The target is a HEAT repeat domain-containing protein from a candidate division KSB1 bacterium.

Target sequence: MKKNNWRFVFAAIVLLGLFPLHGQATQRSAASVVKEPRKLSTVLRNYNNCLRAEVEGVVESAIFHTIILRLKAPQEDYSKLIAELQRLSFAAGNPRLRYQAFLGATLLANAEQFLDAGQSEHLQTFTDDRRVEFFAEIATLLENQFADL

Starting nanobody, numbered sequentially: QVQLQESGGGLVQPGGSLRLSCAASGRIRIISLLGWFRQAPGKGREFVASILDTSSYADYTDSVKGRFTISRDNAKNTMYLQMNNLKPEDTATYYCARLYFRLRSGEYPEIWHWGQGTQVTVSS

The two are predicted to dock like this:
Amino acid sequence: MKKNNWRFVFAAIVLLGLFPLHGQATQRSAASVVKEPRKLSTVLRNYNNCLRAEVEGVVESAIFHTIILRLKAPQEDYSKLIAELQRLSFAAGNPRLRYQAFLGATLLANAEQFLDAGQSEHLQTFTDDRRVEFFAEIATLLENQFADL
Amino acid sequence: QVQLQESGGGLVQPGGSLRLSCAASGRIRIISLLGWFRQAPGKGREFVASILDTSSYADYTDSVKGRFTISRDNAKNTMYLQMNNLKPEDTATYYCARLYFRLRSGEYPEIWHWGQGTQVTVSS
Repeated sequence: MKKNNWRFVFAAIVLLGLFPLHGQATQRSAASVVKEPRKLSTVLRNYNNCLRAEVEGVVESAIFHTIILRLKAPQEDYSKLIAELQRLSFAAGNPRLRYQAFLGATLLANAEQFLDAGQSEHLQTFTDDRRVEFFAEIATLLENQFADL
Repeated sequence: QVQLQESGGGLVQPGGSLRLSCAASGRIRIISLLGWFRQAPGKGREFVASILDTSSYADYTDSVKGRFTISRDNAKNTMYLQMNNLKPEDTATYYCARLYFRLRSGEYPEIWHWGQGTQVTVSS
């Protein structure tokens, strides 16, 4: 992982989780990022910028990766990412992005309330090319938290 | 059957403060996004602030950052908007809202609940 290239920090974390090696490579990358707090704060800023991108595919991928990062490194400060996901929940033009951002805000804020360790580990096995299945799985896991009104 | 009721609006001088309340009744979904919106005369309804129901994380529109604070009291099932250093530009009808998604339909239906609105007027 190159310290001076923030784009490659994102790419290295994602690319080291090569399909289907996501769990192993991602765990090492997450542990490395946690040990280097300056690098992790740069990764968090880069995700925040991606959530503001004009290209919807970039935004959707950033929602996915912020959830994965939150599950792997739960001790970090996600408050700025949560705020952006809250904004997207109201303001994204695409209803799918509003829905995905809502799920992201919920999990970044309180994953432990909704997921046990096994469920968290299962979600961490997903790769970016399986985003549709990933968000569907999250919705299934949270379904009993949505009561009819 | 969630019903939202705002209170706390009124007439205030520039630089003054008001606290809006939004009381909820009926069954409340655990996972929802709560918010305040406002509508000035002749304008569309605009976002002011939001707070995630399951946490204290808040978001604000730029024009109110540092002046407004959103909060909630779970025991009273009530959300608040503390508005300080009020300006004439803050004059509007303020609405509380709740957003959540119903997953049982197999779709992503957004469900919004709105209060009836409370008037805030900032004038000399």

All structures and outcomes here are computed predictions, not experimental measurements.

Q: In the binder's CDR1, R29 rests on target L149, I30 grazes target Q145, and L33 meets target Q86, F90 and F102. What does R29F+I30L+L33G do?

A: It comes out far behind the starting design in the prediction. No reliable pose emerges; removing the leucine side chain may leave a hole at the interface.

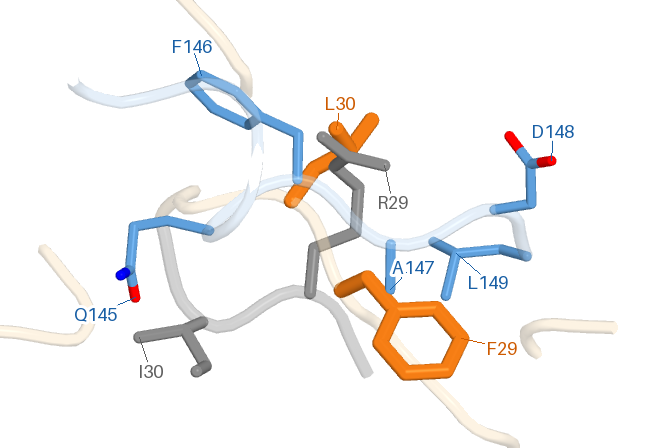
I30L and R29F on the earlier pose near target Q145 and L149, with old side chains gray, new ones orange and target residues blue. These views use one predicted model apiece and draw its polar contacts as dashes; the text follows the consensus of the predictions, so the two can differ.

Q: In CDR2, S50 hydrogen-bonds to target Q86 and, like binder L33, touches target F90. How does L33G+S50A fare?

A: It is expected to hurt. The pose changes, G33 only brushes target Q86, and A50 has no stable partner. These smaller residues probably cover the patch poorly.

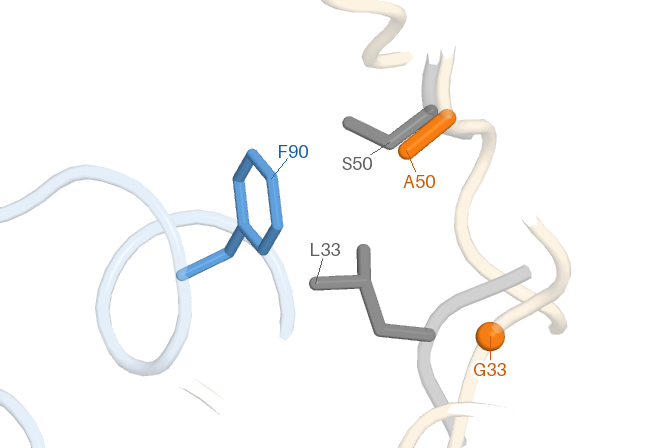
L33G and S50A near target F90, with the old binder overlaid on the new pose.

Q: CDR1's S32 skims target F102, while CDR3's F101 lies against target R98, Y99 and F102. What follows from S32F+F101D?

A: The modelled interaction gets much weaker, with no dependable pose. Putting a charge against aromatic rings may be costly, though the bulk at 32 could also matter.

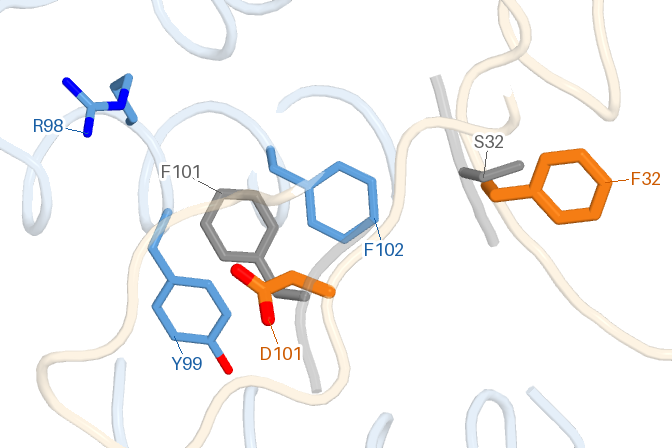
F101D and S32F beside target R98, Y99 and F102.

Q: Y57 in CDR2 touches target S79, I82 and A109. What about Y57W?

A: It falls behind in the prediction. Tryptophan keeps those partners, but binder R29 leaves target L149 and binder R102 loses its salt bridge to target D148. The larger ring may shift the binder.

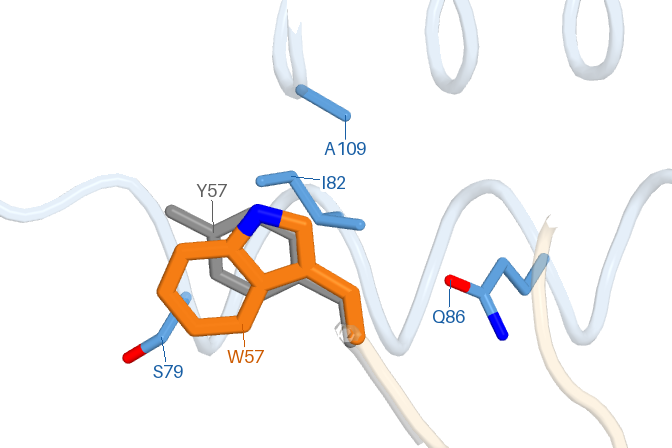
Y57W among target S79, I82 and A109.

Q: CDR2's S55 grazes target A109 and N110; CDR3's L103 meets target Y99, A139 and F146. How does S55D+L103P compare?

A: It is expected to hurt badly. No pose is convincing; proline may distort CDR3, but this step does not separate the replacements.

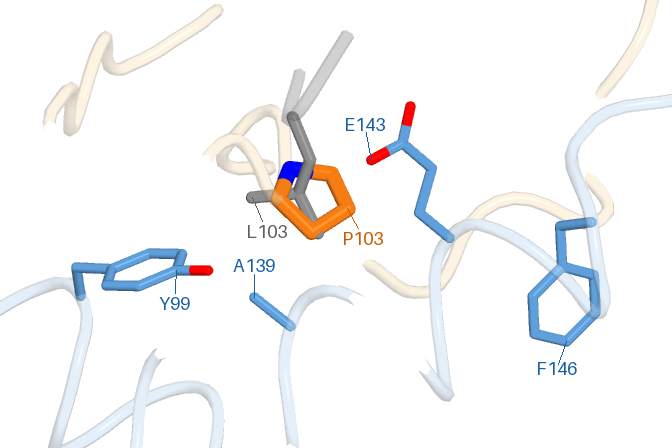
L103P near target Y99, A139 and F146.

Q: CDR1's R27 touches target L149, and CDR3's R102 forms a salt bridge with target D148. What does R27K+R102I bring?

A: It comes out ahead in the prediction and becomes the working design. Neither new residue holds a steady target contact, so the contacts leave the gain unexplained.

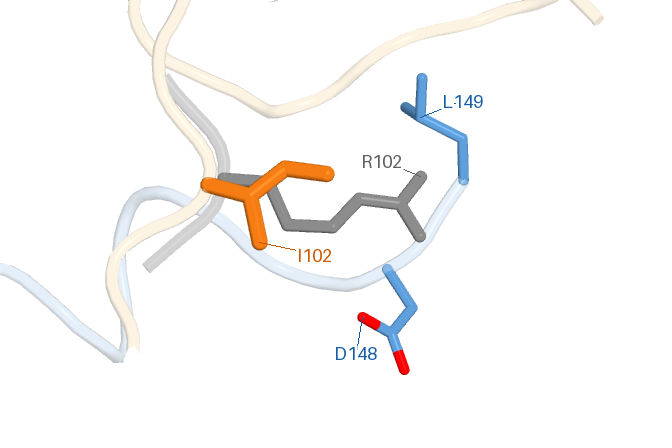
R102I beside target D148 and L149.

Q: W112 in CDR3 leans on target F90. What happens with W112I?

A: The modelled interaction gets stronger, and the replacement is kept. I112 still touches target F90, while framework F47 no longer does. Binder S50 gains a backbone hydrogen bond to target Q86, and binder L103 reaches target L103. A smaller hydrophobe may let the surfaces settle together.

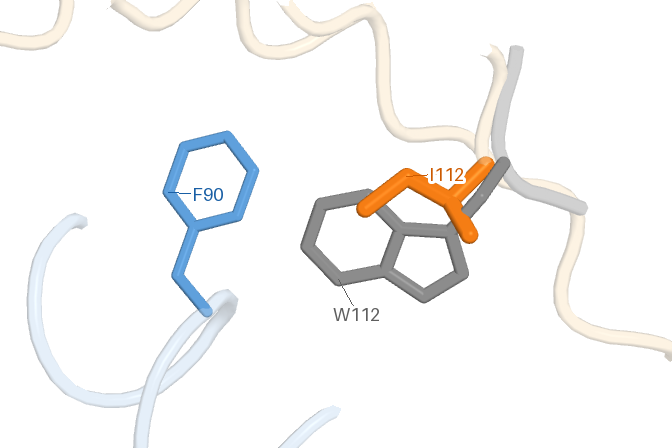
W112I against target F90.

Q: Binder R29 now skims the target's tail, CDR1's I31 meets target F102, T106, F114 and F146, and binder L103 meets target Y99, L103 and L142. How does R29F+I31V+L103I fare?

A: It comes out behind in the prediction. F29 touches target D148, V31 loses target T106, and I103 meets target Y99, A139 and F146. Binder S105 gains a backbone hydrogen bond to target E143. Phenylalanine may suit the acidic tail poorly.

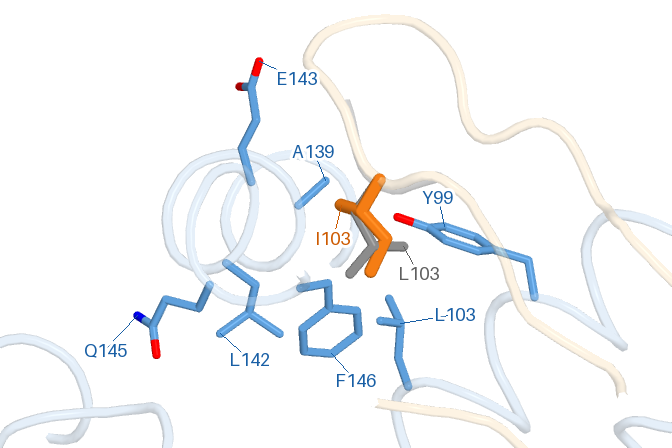
L103I among target Y99, A139, L142 and F146.

Q: CDR3's S105 lightly touches target T140 and E143. From the same working design, what does I31V+L103I+S105G do?

A: It is expected to help, and all three replacements carry forward. V31 touches target F102, F114 and F146, while G105 grazes target E143. I103 meets target Y99, A139, E143 and F146, with a backbone-to-backbone hydrogen bond to the last. Binder K27 reaches target L149, and binder R29 bonds to the backbone of target A147 and forms a salt bridge with target D148. The contrast with the previous step could reflect keeping arginine, adding flexible glycine, or both.

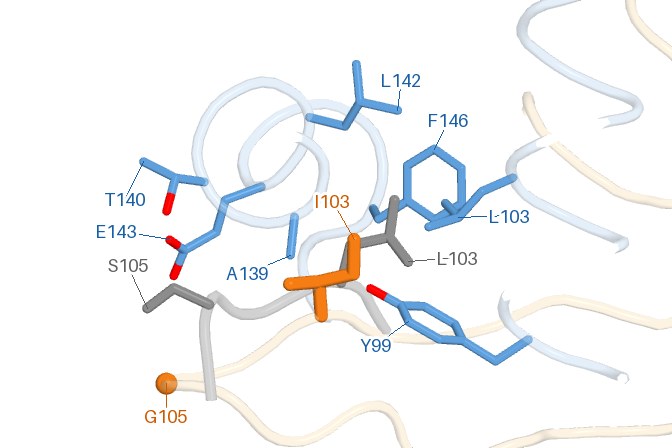
L103I and S105G near target Y99, E143 and F146.

Q: Binder L33 sits against target Q86, F90 and F102. What is the effect of L33Q?

A: The modelled interaction gets much weaker. Glutamine keeps these neighbours, but binder R29 loses its salt bridge and binder I112 leaves target F90. Burying a polar amide between aromatic rings is probably unfavorable.

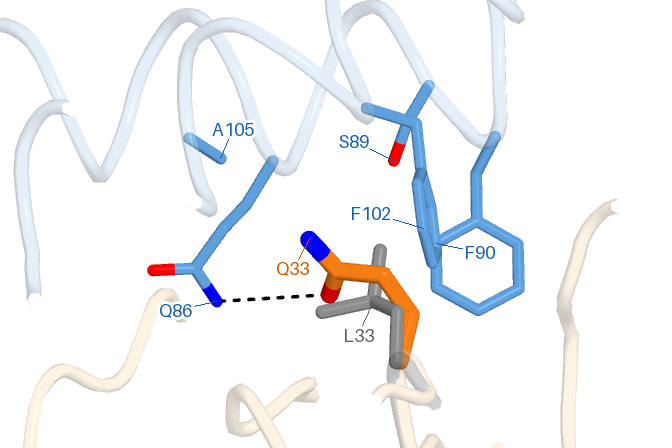
L33Q amid target Q86, F90 and F102.

Q: Binder V31 touches the target's F102, F114 and F146. In CDR3, I102 now meets target D148, and Y108 meets target R96 and Y99. What about V31K+I102D+Y108F?

A: It lands far behind in the prediction. K31 leaves target F102 and bonds to the backbone of target Q145, D102 has no stable partner, and F108 keeps its neighbours. Binder I103 loses its backbone bond. Either new charge may be poorly placed.

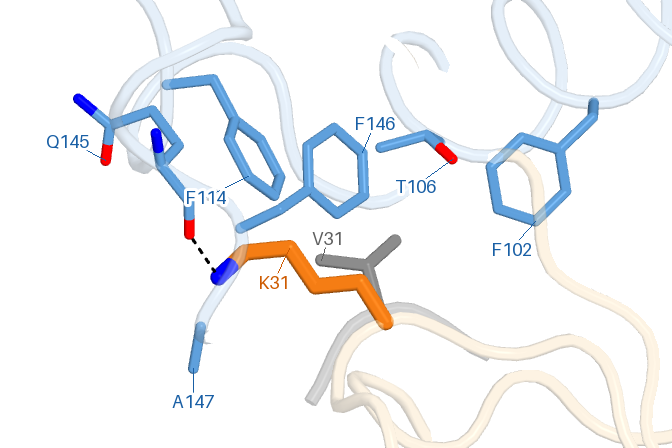
V31K near target F114, Q145 and F146.

Q: With those same contacts in the working design, how does V31I+I102D+Y108F compare?

A: It is expected to hurt greatly. I31 meets target F102, T106, F114 and L142, F108 disengages, and D102 lies near the likewise negative target E143. Binder I103 again loses its backbone bond. The shared I102D+Y108F pair is suspect, possibly through charge repulsion.

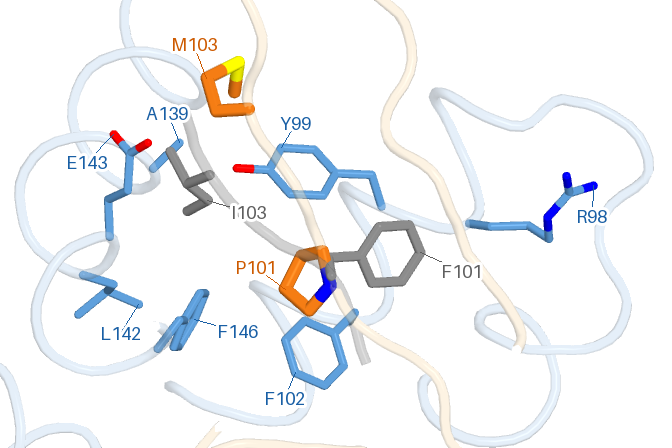
V31I among target F102, T106, F114 and L142.

Q: Binder F101, I103 and Y108 all touch target Y99. What follows from F101P+I103M+Y108I?

A: The modelled interaction weakens sharply. P101 trades target R98 for F146, M103 retains only target Y99, and I108 only target R96. CDR1 also rearranges its contacts with the target's tail. Losing both aromatic rings and the backbone bond at 103 may loosen CDR3's fit.

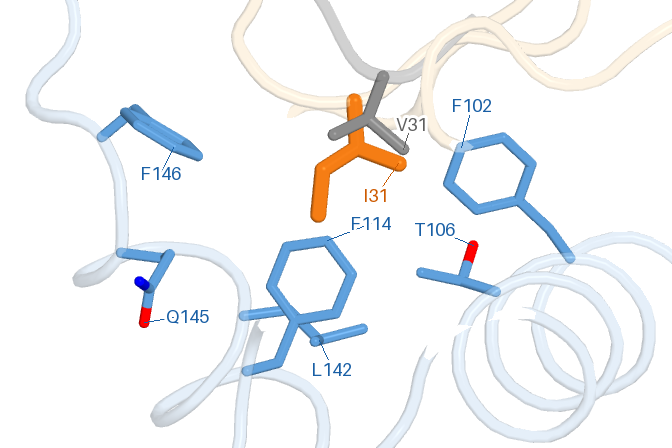
I103M and F101P near target R98, Y99 and F146.

Q: Binder L33 and F101 both touch target F102, while binder Y108 meets target R96 and Y99. What does L33F+F101L+Y108M do?

A: It comes out far behind in the prediction, without a reliable pose. All three new residues are hydrophobic, which suggests that shape matters too.

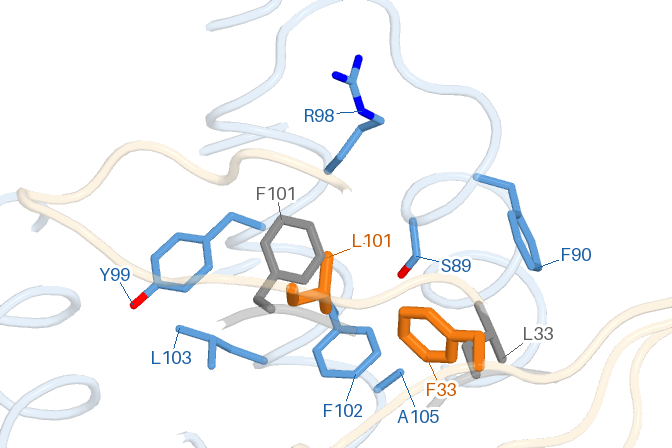
L33F and F101L on the earlier pose, near target F90, Y99 and F102.

Q: Binder S50 engages target Q86 and F90, and binder F101 meets target R98, Y99 and F102. How does S50Y+F101Y fare?

A: It is expected to hurt severely. The pose is uncertain; a large ring at 50 or an added hydroxyl at 101 may crowd the interface.

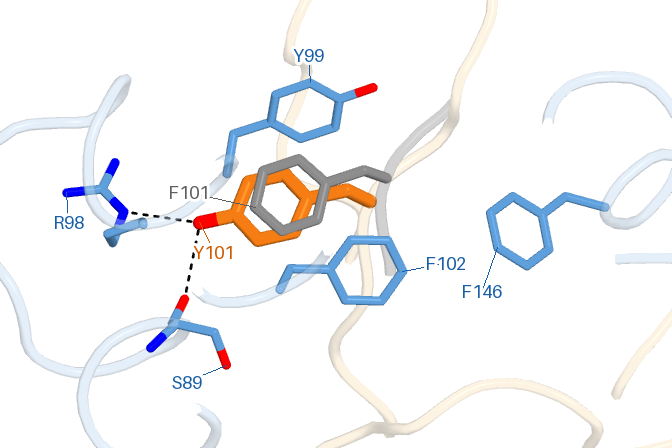
F101Y beside target R98, Y99 and F102.

Q: CDR3's L99 touches target S89 and F90, sharing the latter with binder L33. What happens with L33M+L99M?

A: The modelled interaction gets far weaker. Both methionines keep the old partners, and M99 adds target F102. However, binder S50 loses a hydrogen bond, I112 leaves target F90, and binder L52 moves from target A105 to F102. Branched leucines may seat this patch better.

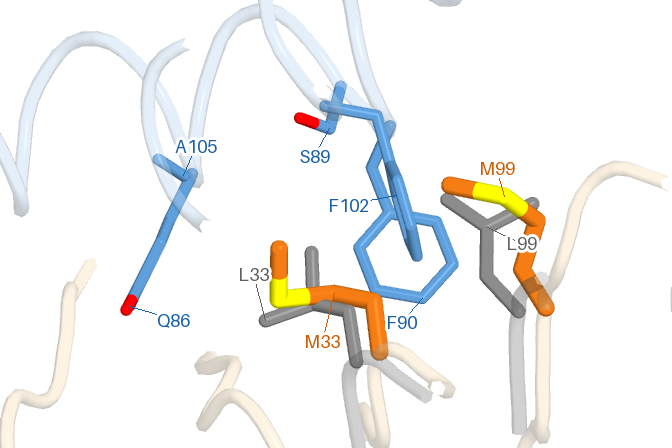
L33M and L99M near target S89, F90 and F102.

Q: Binder R29 and CDR3's E110 form salt bridges with target D148 and R98 respectively, while binder L33 meets target Q86, F90 and F102. What about R29E+L33G+E110K?

A: It trails far behind in the prediction, with no trustworthy pose. The reversed charges could repel their former partners, although L33G confounds that reading.

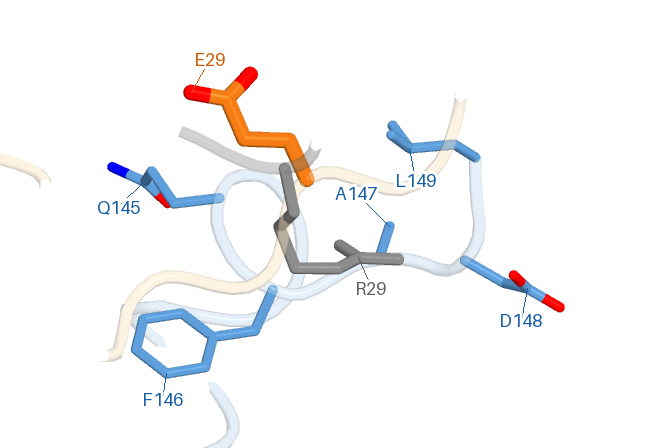
R29E on the earlier pose, near target A147, D148 and L149.

Q: Binder S50 hydrogen-bonds to target Q86 and touches target F90. What does S50R do?

A: It is expected to hurt. Arginine lies along target Q86, R87 and F90 without serine's hydrogen bonds. Their loss, or the nearby positive charge, may be responsible.

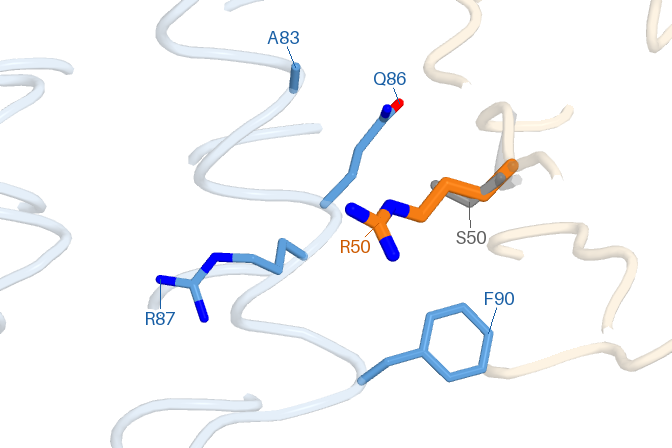
S50R beside target Q86, R87 and F90.

The best design carries R27K+I31V+R102I+L103I+S105G+W112I and comes out far ahead of the start in the prediction, with a confidently modelled interface.

Final sequence: QVQLQESGGGLVQPGGSLRLSCAASGKIRIVSLLGWFRQAPGKGREFVASILDTSSYADYTDSVKGRFTISRDNAKNTMYLQMNNLKPEDTATYYCARLYFIIRGGEYPEIIHWGQGTQVTVSS

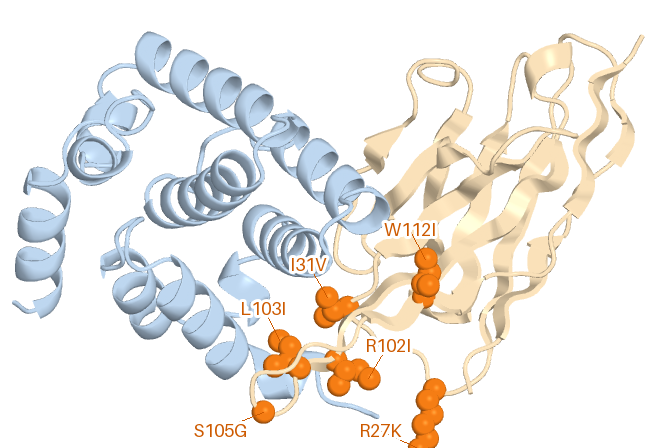
The final complex, with the target pale blue, the binder pale orange and changed side chains as orange spheres.

The predictions favor closely fitted hydrophobic side chains on this target's aromatic surface: binder L33, L99 and I112 around target F90, binder F101 and Y108 on target Y99, and binder V31 and I103 against target F146. They also favor a small hydrogen-bonding serine at binder position 50, facing target Q86, and appear to favor complementary charges, with binder R29 at target D148 and binder E110 at target R98.

Single replacements support leucine over glutamine at 33, serine over arginine at 50, tyrosine over tungsten at 57 and isoleucine over tungsten at 112. Combined steps argue, less decisively, for keeping F101 and avoiding glycine at 33, aspartate at 102, proline at 101 or 103, and reversed salt-bridge charges.